# Side-chain changes in a minibinder against a bacterial anticodon-binding domain-containing protein

The target was a bacterial anticodon-binding domain-containing protein.

Target sequence: MLAFLCDAYDEEPDKDEIRVLLHFHPSLAPYKAAVLPLSRREPLVKMAKDVYDELRKCWMVSYDDAQSVGRRYRRQDEIGTPFCITVDFQSLEDNQVTIRERDSMNQIRIPIAELQKTLTAKLAGEDLFILPPGGQVWKVEKEV

Starting binder: NPNVKRMEELFDQIFELYKADDPAYDEEFERLAEEYMEVALRYSPISGKLFVESMEEIEDKREKVELLQQFLMAAVMANQ

Co-folded model of the target and the binder:
Amino acid sequence: MLAFLCDAYDEEPDKDEIRVLLHFHPSLAPYKAAVLPLSRREPLVKMAKDVYDELRKCWMVSYDDAQSVGRRYRRQDEIGTPFCITVDFQSLEDNQVTIRERDSMNQIRIPIAELQKTLTAKLAGEDLFILPPGGQVWKVEKEV
Amino acid sequence: NPNVKRMEELFDQIFELYKADDPAYDEEFERLAEEYMEVALRYSPISGKLFVESMEEIEDKREKVELLQQFLMAAVMANQ
Repeated sequence: MLAFLCDAYDEEPDKDEIRVLLHFHPSLAPYKAAVLPLSRREPLVKMAKDVYDELRKCWMVSYDDAQSVGRRYRRQDEIGTPFCITVDFQSLEDNQVTIRERDSMNQIRIPIAELQKTLTAKLAGEDLFILPPGGQVWKVEKEV
Repeated sequence: NPNVKRMEELFDQIFELYKADDPAYDEEFERLAEEYMEVALRYSPISGKLFVESMEEIEDKREKVELLQQFLMAAVMANQ
């Protein structure tokens, strides 16, 4: 346990803060994904809980709507969650969500209908930027 | 889209005040954030309304800036 945590543990700069994370291989991560509504407004929470309920049929998935999204990302990084799925205001109009990869902080945006298949592939090691139909690169933080 | 351009201009100003981290700018920060929210409502009545309601529940400047940035990024991407 301790040697494993020491090997995975890392600190790196992120804007004006230090980012603490665990670089868990997905097979070792306690949670495979986290589902995060961008705010606690009812339509977003409803959609996020629906996504959470579907994903937790397949994997250990956490749900977190407390505090800011940035603070929730940091919390998941600290416990080694490899992917965060965010339901944002635009999700209500386009039925899409973003997937953030822990190590790179890179993001894609994909249809909810493609989410389970896509997450399966990403947890198995597929490059984040291999996109399902209707997907797009959303944010690039690190060139990989 | 002129609303997206306006939100971008406002965010740049808001972010500069945020980086300055000086209480003397708190009133100007709030004024710019309010203007941004007015533009967001014009840009999208549905998502803009929920965004504004969420902003009104937030007191922390960092959290406000994060939400403003997220809304802007989505708007920019949708209008490319």

All structures were computed models, and the binding outcomes drawn from them were predictions rather than measurements.

## 1. S44Y + M73D

Adding S44Y + M73D was predicted to make little difference to binding. Binder loop position 44 lost its hydrogen bond to target E93, while position 73, in helix 4, exchanged packing against target W138 for a salt bridge to K139. Losses and gains may have offset each other, and the starting design remained the running best.

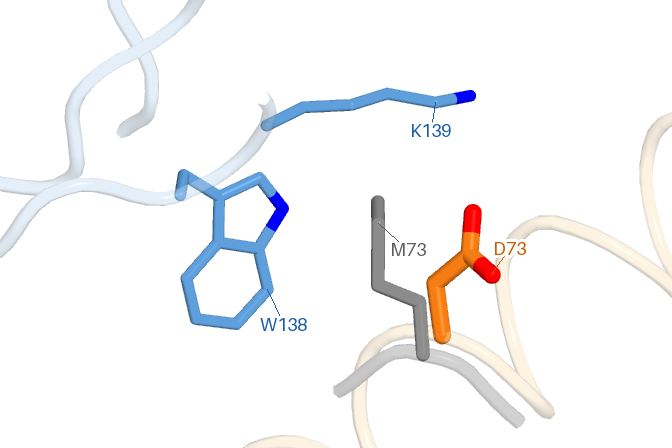
M73D beside target W138 and K139, with the old side chain gray, the new one orange and target residues blue. These views use one predicted model apiece and draw its polar contacts as dashes; only those that persist from model to model count as bonds in the text.

## 2. F51W + M73A

F51W + M73A left predicted binding about the same and was not kept. Tryptophan in binder helix 3 met target F89 as phenylalanine had, and alanine still reached target W138. Both contacts appeared tolerant of a different side-chain size, although new contacts between helix 1 and target K142 could have masked a cost.

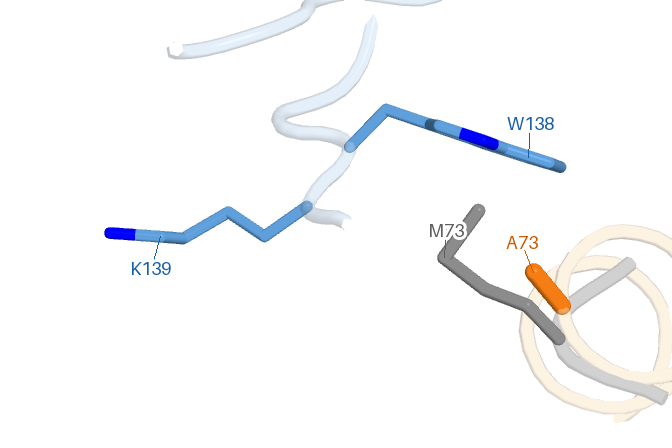
M73A with target W138 and K139.

## 3. A74G

The A74G variant showed far better predicted binding and became the running best. Alanine in helix 4 had rested against target Q90 and W138; glycine only grazed D88, Q90 and R109. Elsewhere, binder helix 1 engaged target K142, through packing by F11 and F15 and a salt bridge from D12, while helix 3 gave up some packing. Removing the methyl group may have let the binder settle differently against the target.

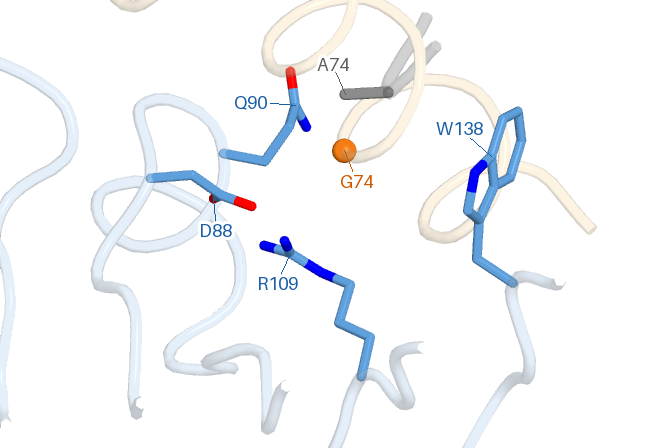
A74G with target D88, Q90, R109 and W138.

## 4. R62L + E63Y

With R62L + E63Y, predicted affinity fell far below that of the running best, and the binder could not be placed reliably. In helix 4, R62 had hydrogen-bonded to the backbone of target V144, and E63 had formed a salt bridge with target R71. Losing these polar interactions was a plausible cause, though neither change was tested alone.

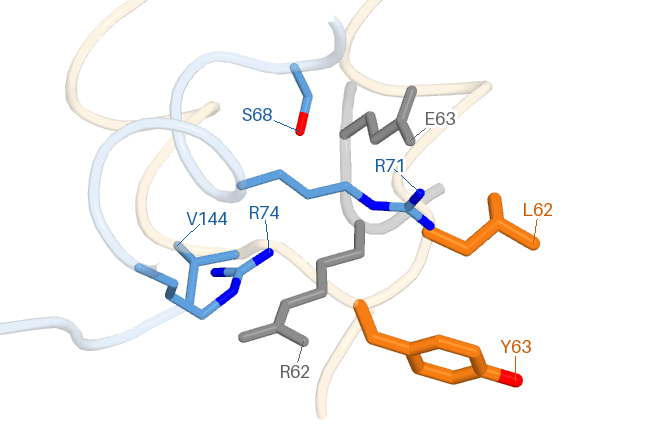
R62L + E63Y laid onto the earlier design's pose, with target S68, R71, R74 and V144.

## 5. S54Q

S54Q was flagged for a large predicted loss of affinity. Serine in helix 3 had hydrogen-bonded to target S39, whereas the candidate yielded no dependable binding geometry. Glutamine can also form hydrogen bonds, but was probably too long for this site.

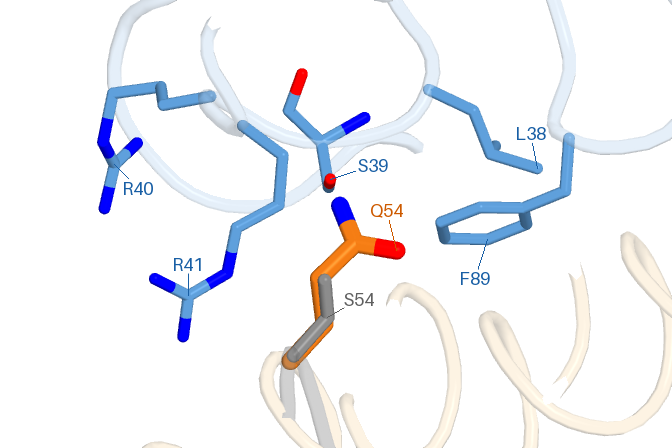
S54Q superimposed on the earlier design's pose, with target L38, S39, R40, R41 and F89.

## 6. F15E

The binding prediction for F15E was a large loss. The phenylalanine in helix 1 had lain against K142, E143 and V144 in the target's C-terminal tail. Glutamate found no lasting partner, and binder F11, D12 and Y18 also lost tail contacts. The ring likely supplied a nonpolar surface that a carboxylate could not replace.

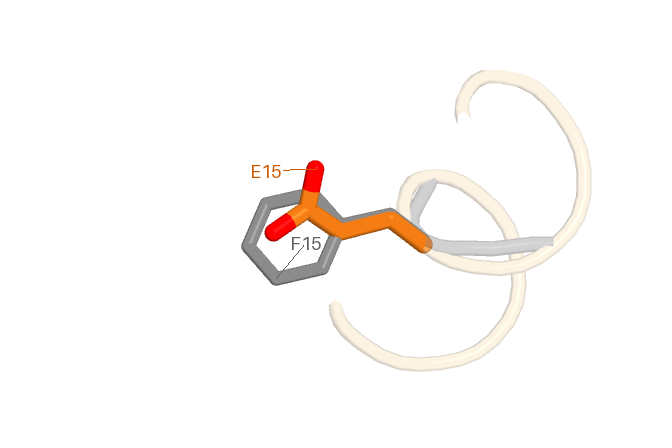
F15E, with the old binder laid onto the new pose and no target residue near enough to draw.

## 7. S47W

Adding S47W was expected to make binding much weaker. Serine in helix 3 had hydrogen-bonded to target E93 and the backbone of F89. Tryptophan kept a bond to E93 and touched target F89 and Q90, but the bond to F89 vanished and helix 1 released target K142. The bulky ring may have disturbed the binder's seating.

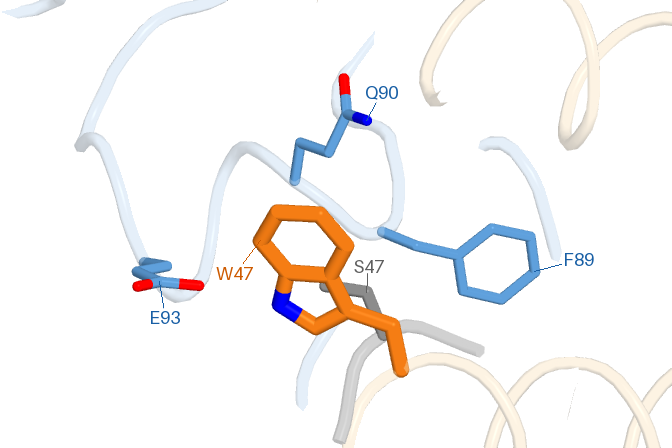
S47W with target F89, Q90 and E93.

## 8. Q70R

Q70R greatly weakened predicted binding. Glutamine in helix 4 had leaned on target L38; with arginine, no trustworthy arrangement of the complex emerged. A long, positively charged side chain was presumably ill suited to this partly nonpolar site.

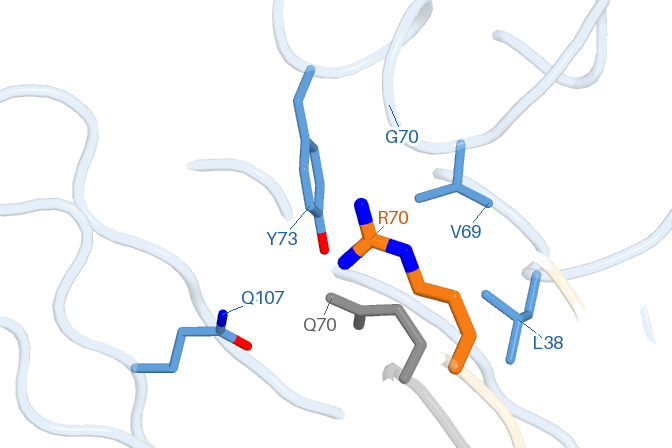
Q70R with target L38, V69, G70, Y73 and Q107.

## 9. F11M + E53D

The F11M + E53D variant showed much poorer predicted binding. Aspartate in helix 3 preserved the salt bridge to target R41, but methionine lost phenylalanine's contact with target K142. The binder shifted, and its D12 and F15 also left K142. Either the missing ring or the shorter acid could have been responsible.

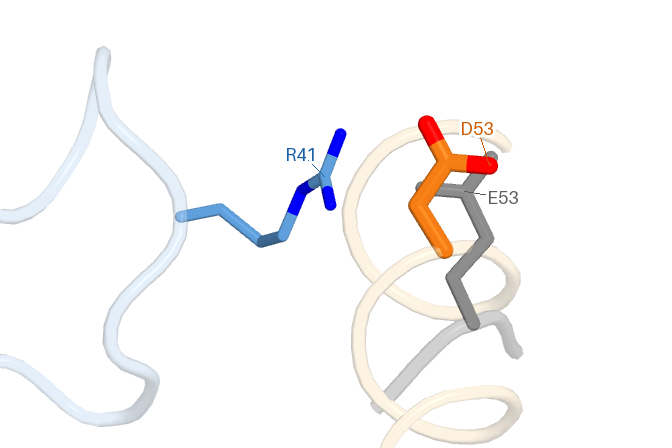
E53D with target R41.

## 10. E66Q

With E66Q, predicted affinity was lower than that of the running best. Glutamate in helix 4 had made a hydrogen bond to target S68 and a salt bridge to R74. Glutamine lost both, stayed against target V144 and bonded to its backbone. That neutral bond apparently did not repay the loss.

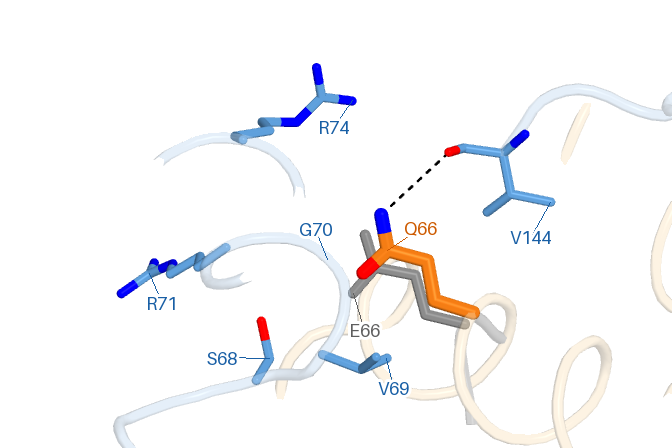
E66Q with target S68, V69, G70, R71, R74 and V144.

## 11. D21G

D21G was flagged for a steep drop in computed affinity. Neither residue at this binder loop position made a persistent target contact, so direct interactions did not explain the result. Helix 1 did lose its hold on target K142, perhaps because glycine loosened the adjoining loop.

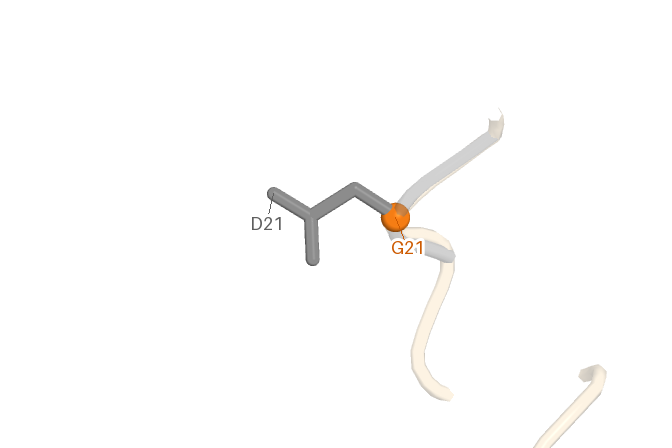
D21G, with the old binder laid onto the new pose and no target residue within drawing range.

## 12. S47I + Q70H

The binding prediction for S47I + Q70H was a gain, and both changes joined A74G in the running best. Isoleucine traded serine's hydrogen bonds for packing across target F89, Q90, L92 and E93. Histidine kept glutamine's contact with target L38 and added V69, Y73 and W138. These side chains may have filled their sites without the excess size of tryptophan or arginine, but their contributions could not be separated.

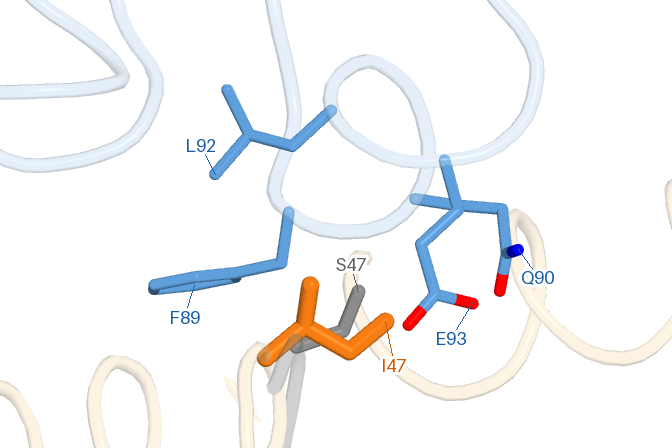
S47I with target F89, Q90, L92 and E93.

## 13. E59K + Q80N

Adding E59K + Q80N was predicted to make binding far weaker. Binder loop position 59 had no stable target partner before or after, and terminal position 80 lost only a glancing contact with target Q136. These local differences explained little, although helix 1 again disengaged from target K142.

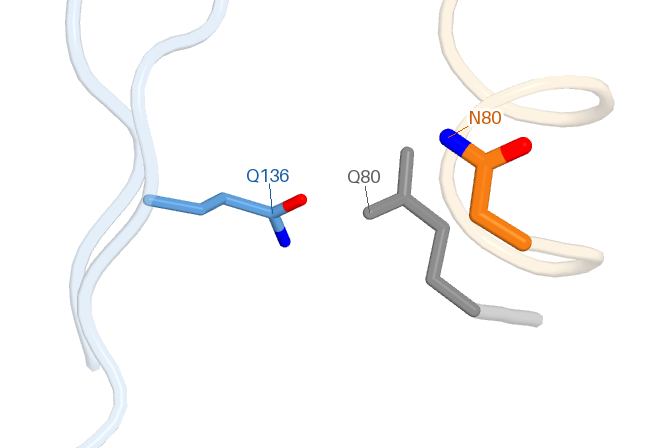
Q80N with target Q136.

## 14. S54V

S54V sharply weakened modeled binding. Valine pressed against target S39, R41 and F89 but could not reproduce serine's hydrogen bond to S39. Together with S54Q, this suggested that the site needed a side chain both small and polar.

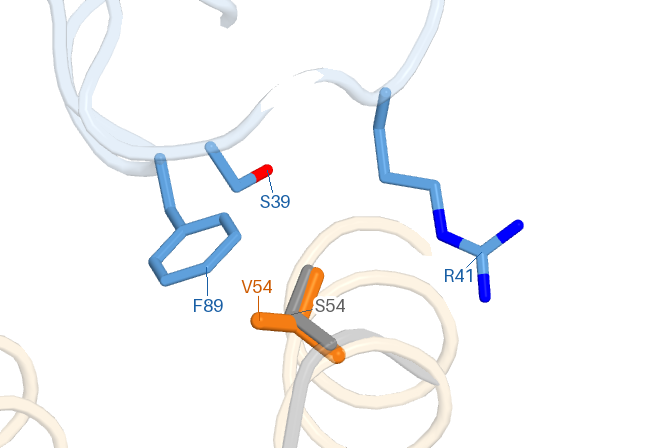
S54V with target S39, R41 and F89.

## 15. Y18A + R62D

The Y18A + R62D variant showed far poorer predicted binding. Binder Y18, in helix 1, and R62 had both rested against target V144. The arginine had also bonded to that residue's backbone and paired with target E17, despite the nearby positive charges of target K15 and R74. Neither replacement held a target contact, plausibly because both were too short.

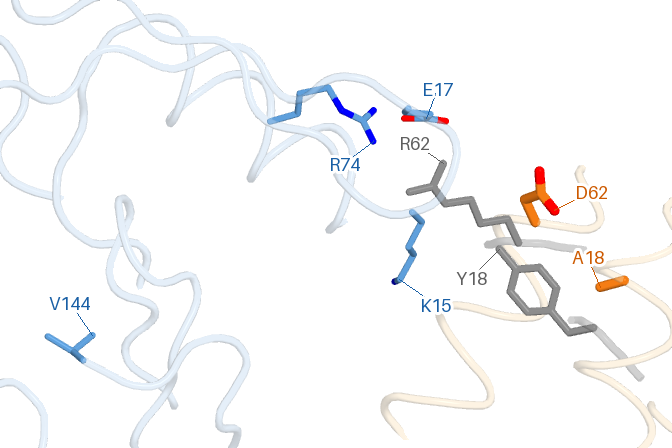
Y18A + R62D with target K15, E17, R74 and V144.

## 16. Y43N + H70I

With Y43N + H70I, predicted affinity dropped far below that of the running best. Position 43, in binder helix 2, lost its hydrogen bond to target Q90. Isoleucine retained target L38 but gave up histidine's contacts with V69, Y73 and W138, and helix 1 parted from target K142. The loss of either ring may have contributed.

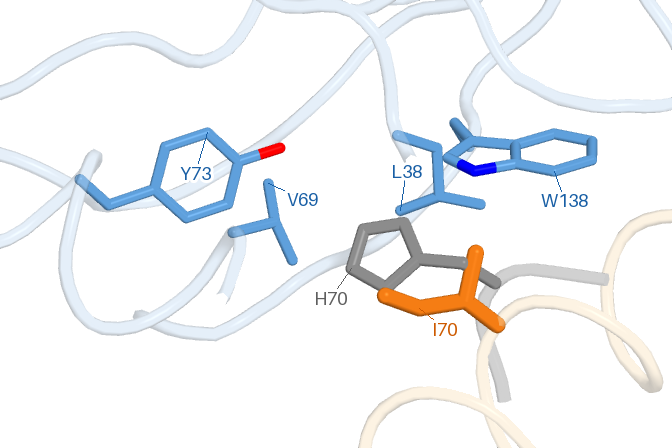
H70I with target L38, V69, Y73 and W138.

## The final design and what the predictions favored

The best design overall carried S47I + Q70H + A74G and was predicted to bind far better than the starting binder.

Final sequence: NPNVKRMEELFDQIFELYKADDPAYDEEFERLAEEYMEVALRYSPIIGKLFVESMEEIEDKREKVELLQHFLMGAVMANQ

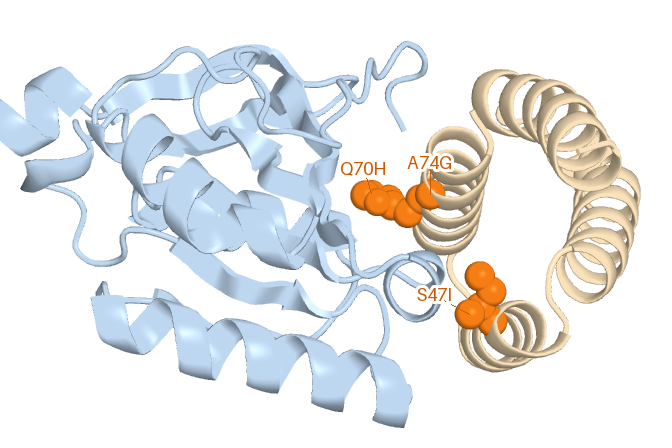
The final complex, with the target pale blue, the binder pale orange and side chains that differ from the start as orange spheres.

The predictions favored a nonpolar cluster around target F89, supplied by binder I47, L50, F51, L67 and F71. Beside it, they preferred a small hydroxyl side chain at binder position 54 to meet target S39, while binder E57 paired with target R41. In helix 4, glycine at 74 gave the clearest gain, histidine at 70 did well in combination with I47, and glutamate outperformed glutamine at 66.

The target's tail formed another contact surface, met by binder aromatics F11, F15 and Y18, acidic D12 and long, basic R62. Many poorer candidates lost contact with target K142, even through changes outside helix 1. The predictions argued against enlarging binder position 54, placing tryptophan at 47 or arginine at 70, removing the aromatic rings that met the tail, and putting glycine at loop position 21.